User: What surface does this minibinder cover on its target, a DUF4878 domain-containing protein from Bdellovibrionota?

Target: MKLNLLVIMFLSLSFGCTKKMGPEESLREFVRLSINGKMDKSTLLDSTTGNLKNELDALDEDQMSKYLKVEGASRDSFRVNLNNCQPTICFLTYTLKYEQSSNGAKSFDVELKKMAELRLVEEKWLLADITDIKTYYQAEQPIEP

Starting binder: EEELEADSDRAVEAVERFAKEQPPEVIEFLERLLRKYESSPHDSEEVRNFIRYLRAAIRMLKIFQ

Predicted complex (target, then binder):
């Protein structure tokens, strides 16, 4: 009898402890899929809402294909710099850094700084908008003459 | 342009460094920049991106005000 009660309590805790992705985890997963080329149209539209979803819905097949063709970069990193959250809306400023090679003769670091608006919709944090803040380039080696 | 890059740097710094302690002052600054660029005849991807950022930052700060 006591073992059955413990099992019931454990199962209840498991149901109540189902991990939901927070806004930062949701953004990180979205960015990860985008960078590694694993984002498909269905996932993209299901992961977005608001202005961003409207913009993506307006793309024709060629435009959507180009949007999804973001080439994965080597040695990427993702960092949230600023987190401004209310219970149902978050604004995350984030940095994405990756290394890019040109013809194998040089490499340079690319740093993108962006702000994402996320909204809680049906218990999922969806991207409502992404705005570009800055792109920084830093050459790792000079080009030989 | 050099002016756009400088204004962008100032806007980002204002949001990151001052917005939590001085939200009304940062909002006023961003709104002045927004009016400046919305009235500009320049139509470039960089200007459009900056206007979009300014609107998003102002929206964010007003929500948290």
């Amino acid at each position: 009898m006591k073992l059955n009660l413990l099992v019931i309590m454990f199962l209840s805790l498991s149901f109540g402890c189902t991990k939901k992705m927070g806004p930062e985890e949701s953004l990180r997963e979205f960015v990860r899929l985008s960078i590694n080329g694993k984002m498909d149209k269905s996932t993209l539209l299901d992961s977005t809402t608001g202005n961003l979803k409207n913009e993506l819905d307006a793309l024709d097949e060629d435009q959507m294909s180009k949007y999804l063709k973001v080439e994965g970069a080597s040695r990427d990193s993702f960092r949230v710099n600023l987190n401004n959250c209310q219970p149902t809306i978050c604004f995350l400023t984030y940095t994405l850094k990756y290394e890019q090679s040109s013809n194998g003769a040089k490499s340079f670091d690319v740093e993108l700084k962006k702000m994402a608006e996320l909204r809680l919709v049906e218990e999922k944090w969806l991207l409502a908008d992404i705005t570009d803040i800055k792109t920084y380039y830093q050459a790792e080696q000079p080009i030989e003459p | 342009e050099e002016e756009l890059e400088a204004d962008s740097d100032r806007a980002v710094e204002a949001v990151e460094r001052f917005a939590k302690e001085q939200p009304p002052e940062v909002i006023e600054f961003l709104e002045r920049l927004l009016r400046k660029y919305e009235s500009s005849p320049h139509d470039s991807e960089e200007v459009r991106n900056f206007i979009r950022y300014l609107r998003a930052a102002i929206r964010m700060l007003k929500i948290f005000q």

Model: It lies across beta strands, where the target's hydrophobic F91, M115 and I133 sit among charged K113, E117, D129 and K134. Binder helix 3 does most of the packing, with helix 1 alongside. All structures and binding effects here are inferred by computation, not observed. Each trial mutates the template, meaning the best design so far.

User: What do N49H, A57F and R59Y do in helix 3?

Model: They score far below the start, with no reliable placement on the target. Tyrosine cannot keep R59's salt bridge to target E117, and phenylalanine may crowd target M115, but neither effect is isolated.

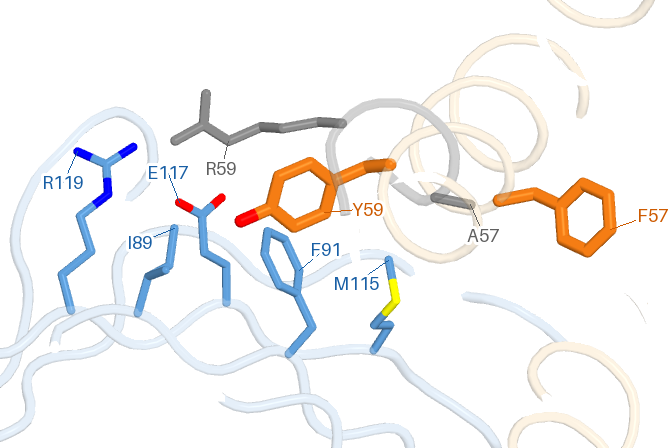
Binder mutations R59Y and A57F, old side chains gray and new orange, with target F91, M115 and E117 in blue. These views use one predicted model apiece and draw its polar contacts as dashes; a bond that most other predictions lack is treated as absent in the text.

User: And A19P, R52H, A56M and I63L?

Model: They come out ahead in the prediction and become the template. In helix 3, A56 only grazes the target, whereas methionine reaches across its F91, M115, A116, E117, D129 and T131, plausibly filling unused space. H52 trades salt bridges to target E55 and D129 for a hydrogen bond to D129. L63 adds target Q86 and I89, while P19 makes no lasting contact.

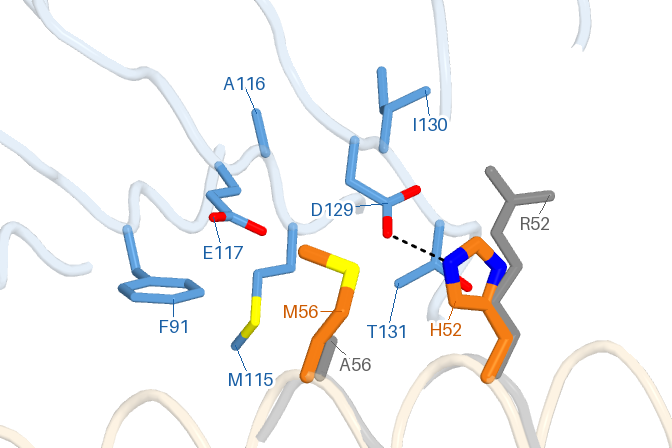
A56M and R52H with target M115, E117, D129 and T131.

User: What about E16S, M56I, R59A and F64M?

Model: Predicted binding is much weaker, and no dependable complex emerges. The charges that pair with target K113 and E117 disappear, and branched isoleucine may lack methionine's reach.

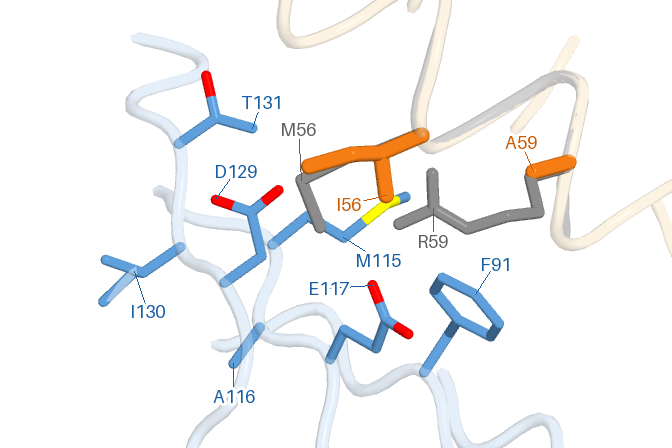
M56I and R59A with target F91, M115 and E117.

User: M60A with L63A?

Model: The pair is inferior by the score. Both alanines make backbone hydrogen bonds, but position 60 stops packing against target N84 and M115, and 63 against I89 and F91. This end of helix 3 seems to need nonpolar bulk.

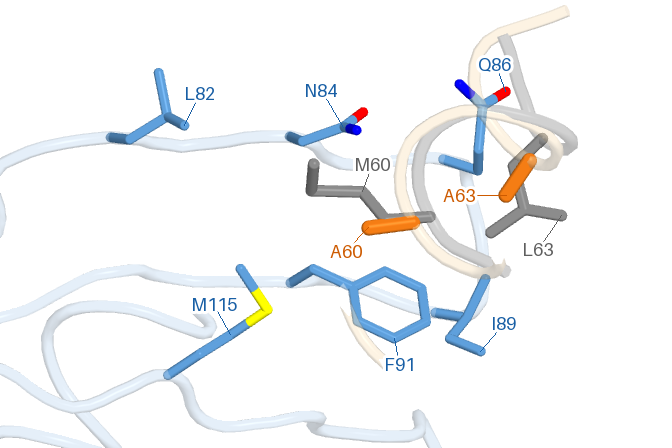
M60A and L63A with target N84, I89, F91 and M115.

User: How do V15T, F18P and L63G fare?

Model: They come out far behind in the prediction, without a convincing bound arrangement. Glycine removes the side chain lying against target I89 and F91, and proline may distort helix 1.

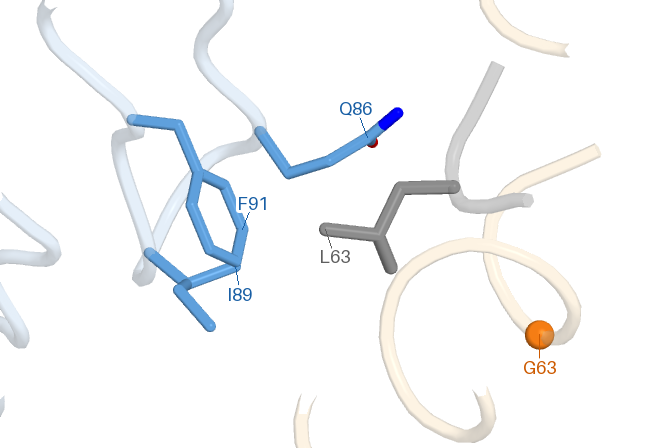
L63G with target Q86, I89 and F91.

User: V15I, E16K, H52F and Y53R?

Model: The predicted effect is strongly negative, leaving the binder's position uncertain. K16 may repel target K113, F52 cannot keep histidine's hydrogen bond to target D129, and R53 would bring charge to hydrophobic target I133.

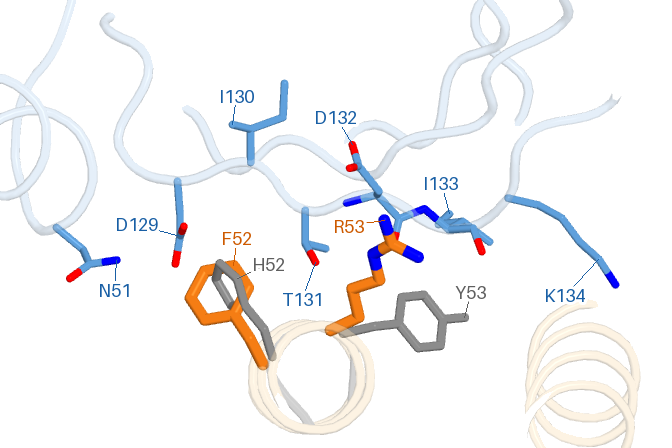
Y53R and H52F with target D129, T131 and I133.

User: What follows from F18A and Y53F?

Model: This trial scores above the template and replaces it. Without its hydroxyl, ring 53 exchanges target T131 for M115 and keeps I133, probably a better nonpolar match. Position 18 has no stable contact either way, yet helix 1 gains contacts with target L82, N84 and T93, so either mutation could contribute.

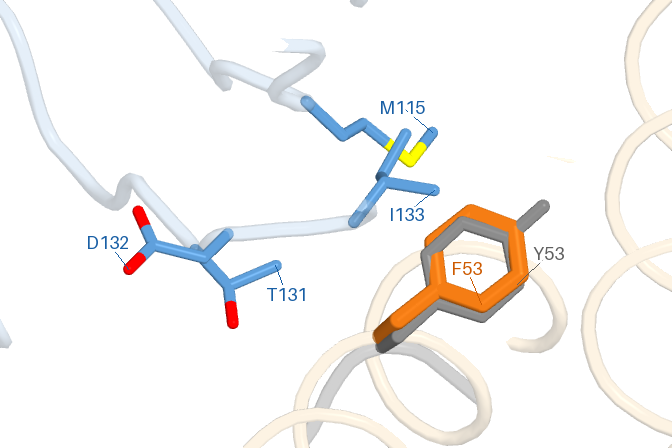
Y53F with target M115, T131 and I133.

User: And D9F with E16Y, in helix 1?

Model: Predicted binding is weaker. F9 rests against target Y136, and Y16 against target L82, T93 and I133, but the old salt bridges to K134 and K113 are gone. Aromatic packing apparently does not repay that loss.

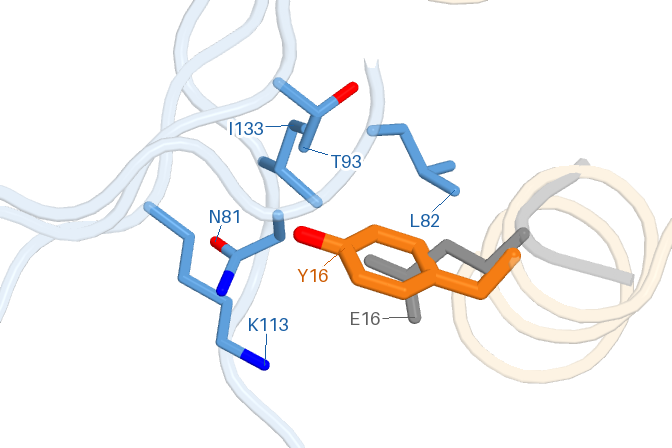
E16Y with target L82, T93, K113 and I133.

User: E16T, M56G, R59Y and F64M?

Model: They are far inferior by the score, and no trustworthy placement results. Likely costs include the salt bridges to target K113 and E117, M56's broad packing, and F64's ring beside target F91.

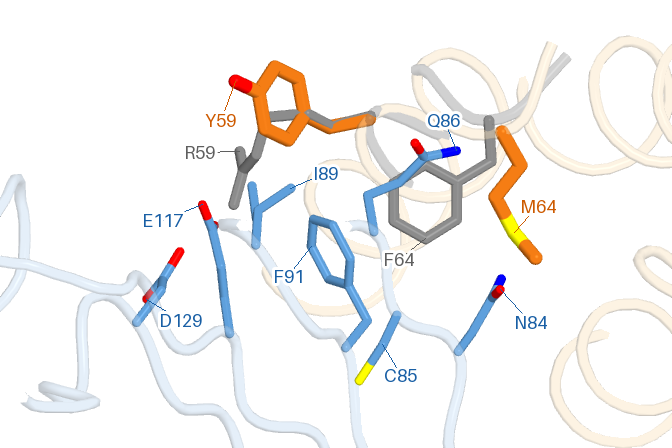
F64M and R59Y with target N84, F91 and E117.

User: What of V26L, E38Q and R59K?

Model: The predicted effect is positive, and all three carry forward. Lysine keeps the salt bridge to target E117 and adds packing against F91, despite the like charge of target R119 nearby. The other two lie in helix 2 without persistent target contacts, though indirect effects remain possible.

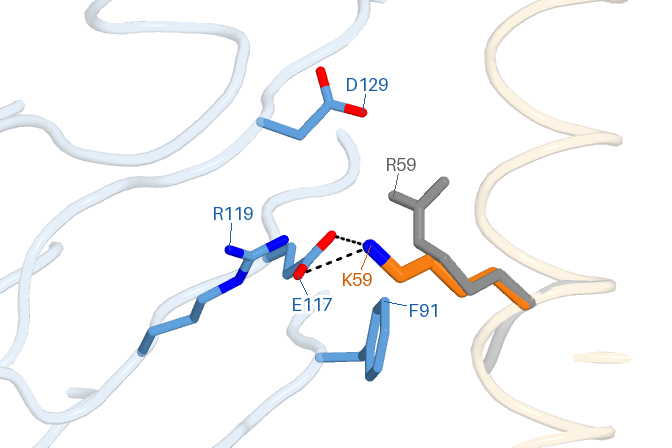
R59K with target F91, E117 and R119.

User: K36A in helix 2, with H42D in a loop?

Model: The pair is superior by the score and joins the template. Neither site engages the target steadily, before or after, so their contacts do not explain it. Elsewhere, binder S8 gains a hydrogen bond to target K134, and binder E45 no longer sits near like-charged target D132.

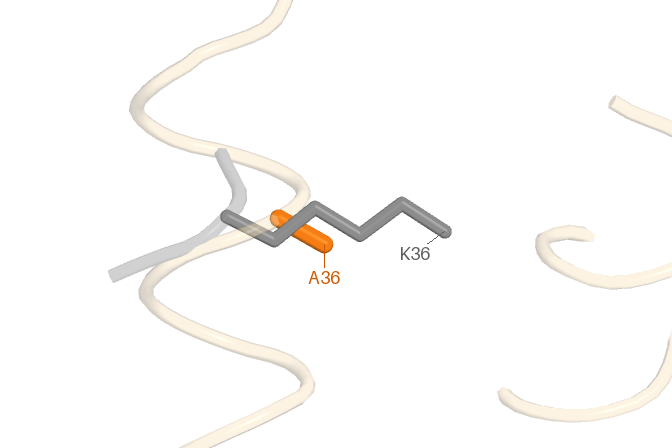
K36A, with no target residue close enough to draw.

User: How about S8E and M56N?

Model: They score far below the template. E8 loses serine's hydrogen bond to target K134. N56 hydrogen-bonds to target D129 and T131 but gives up the packing across M115, A116 and E117, suggesting that polar bonds are a poor substitute here, although S8E may share the blame.

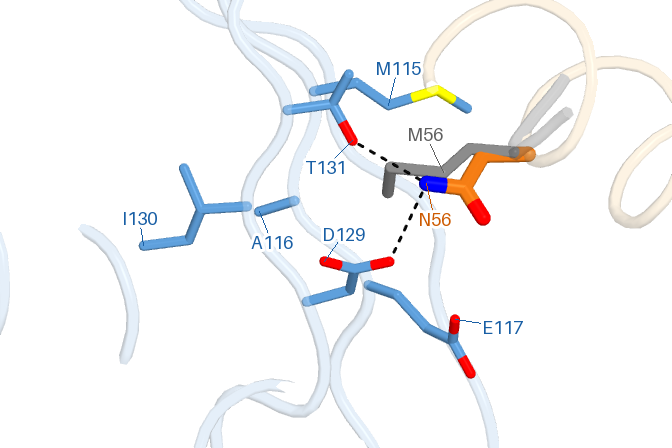
M56N with target M115, D129 and T131.

User: N49Y, F50E, M56K and F64L?

Model: Predicted binding is far weaker, with no credible docking. Charges replace the nonpolar groups covering target I133 and M115, and burying them is probably costly.

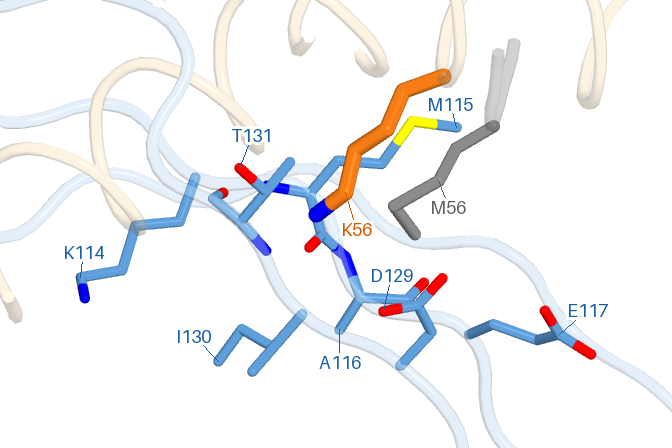
M56K with target M115, E117 and D129.

User: What happens with P19A and K20R?

Model: They come out behind in the prediction. Proline in helix 1 nestles against target L82 and N84, which alanine only brushes. Neither residue at 20 holds a target contact, so the lost ring is the likelier cause.

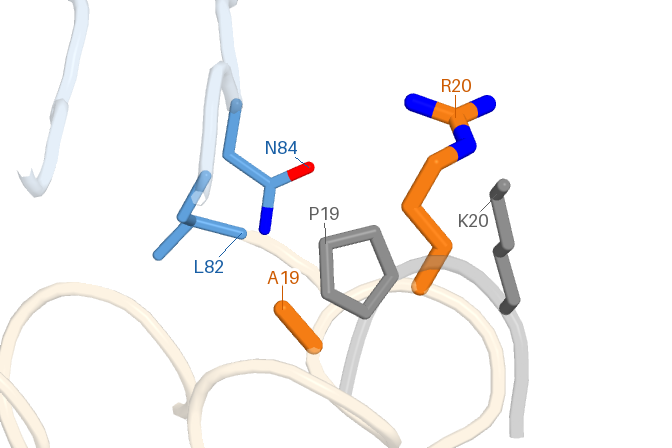
P19A and K20R with target L82 and N84.

User: N49S and M56Y?

Model: The predicted effect is large and negative, and the bound geometry is unresolved. A rigid ring may not fit where flexible methionine lies, and serine may lose N49's packing against target D132.

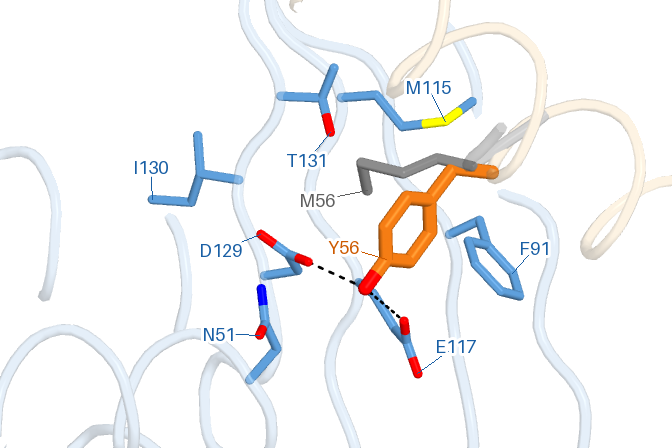
M56Y with target M115, E117, D129 and T131.

User: V15E, P19L and K59R?

Model: This trial scores far below the template and yields no reliable complex. Earlier templates tolerate R59, so suspicion falls on helix 1, where E15 puts charge near target L82 and leucine replaces the packed proline.

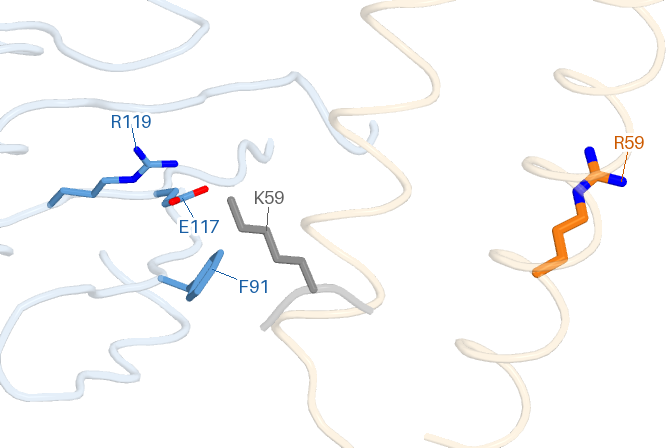
K59R with target F91, E117 and R119.

User: And F50H with A57S?

Model: Predicted binding is weaker. F50 in helix 3 leans on target I133 and K134, whereas the more polar histidine hardly reaches I133, and helix 1 loses contacts with target K113 and K134. Position 57 skims target M115 either way, making F50H the more plausible cause.

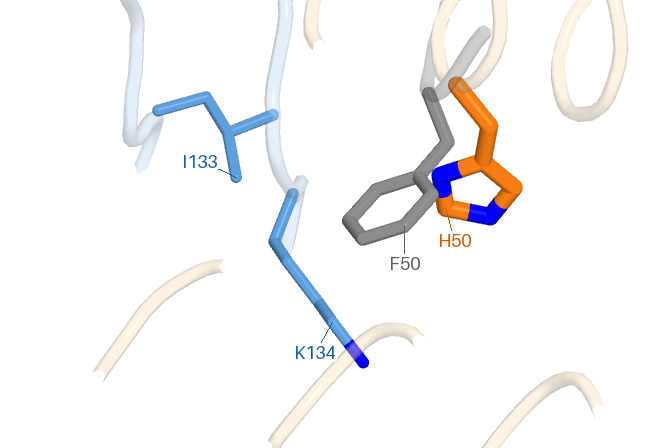
F50H with target I133 and K134.

User: Which design is best overall?

Model: The template carrying F18A, A19P, V26L, K36A, E38Q, H42D, R52H, Y53F, A56M, R59K and I63L. It scores far above the start, with a confidently predicted interface.

Final binder: EEELEADSDRAVEAVERAPKEQPPELIEFLERLLRAYQSSPDDSEEVRNFIHFLRMAIKMLKLFQ

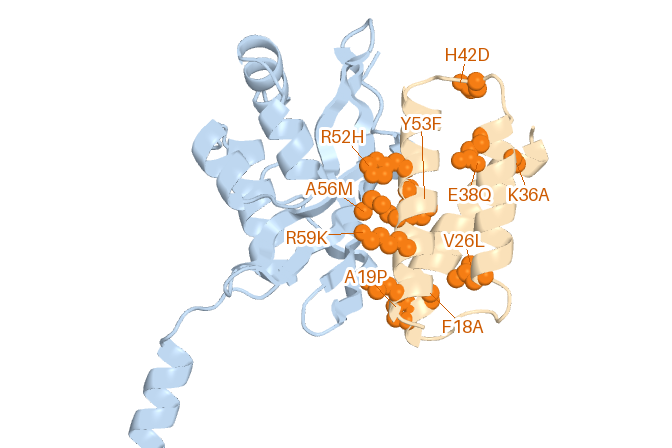
The final complex, target pale blue and binder pale orange, with side chains that differ from the start as orange spheres.

User: So what does this target want from a binder?

Model: The predictions favor a nonpolar face on helix 3: phenylalanines at 50 and 53 over target I133, flexible methionine at 56 across target M115 and its neighbors, and M60, L63 and F64 around target F91. Proline at 19 adds packing against target L82 and N84.

Around that core they favor matched polar partners: acids at 9 and 16 for target K134 and K113, histidine at 52 for target D129, and a positive side chain at 59 for target E117. They disfavor shrinking the core residues, making them polar or charged, and giving up the salt bridges at 9, 16 and 59. Since every trial combines mutations, each single-position preference remains an inference.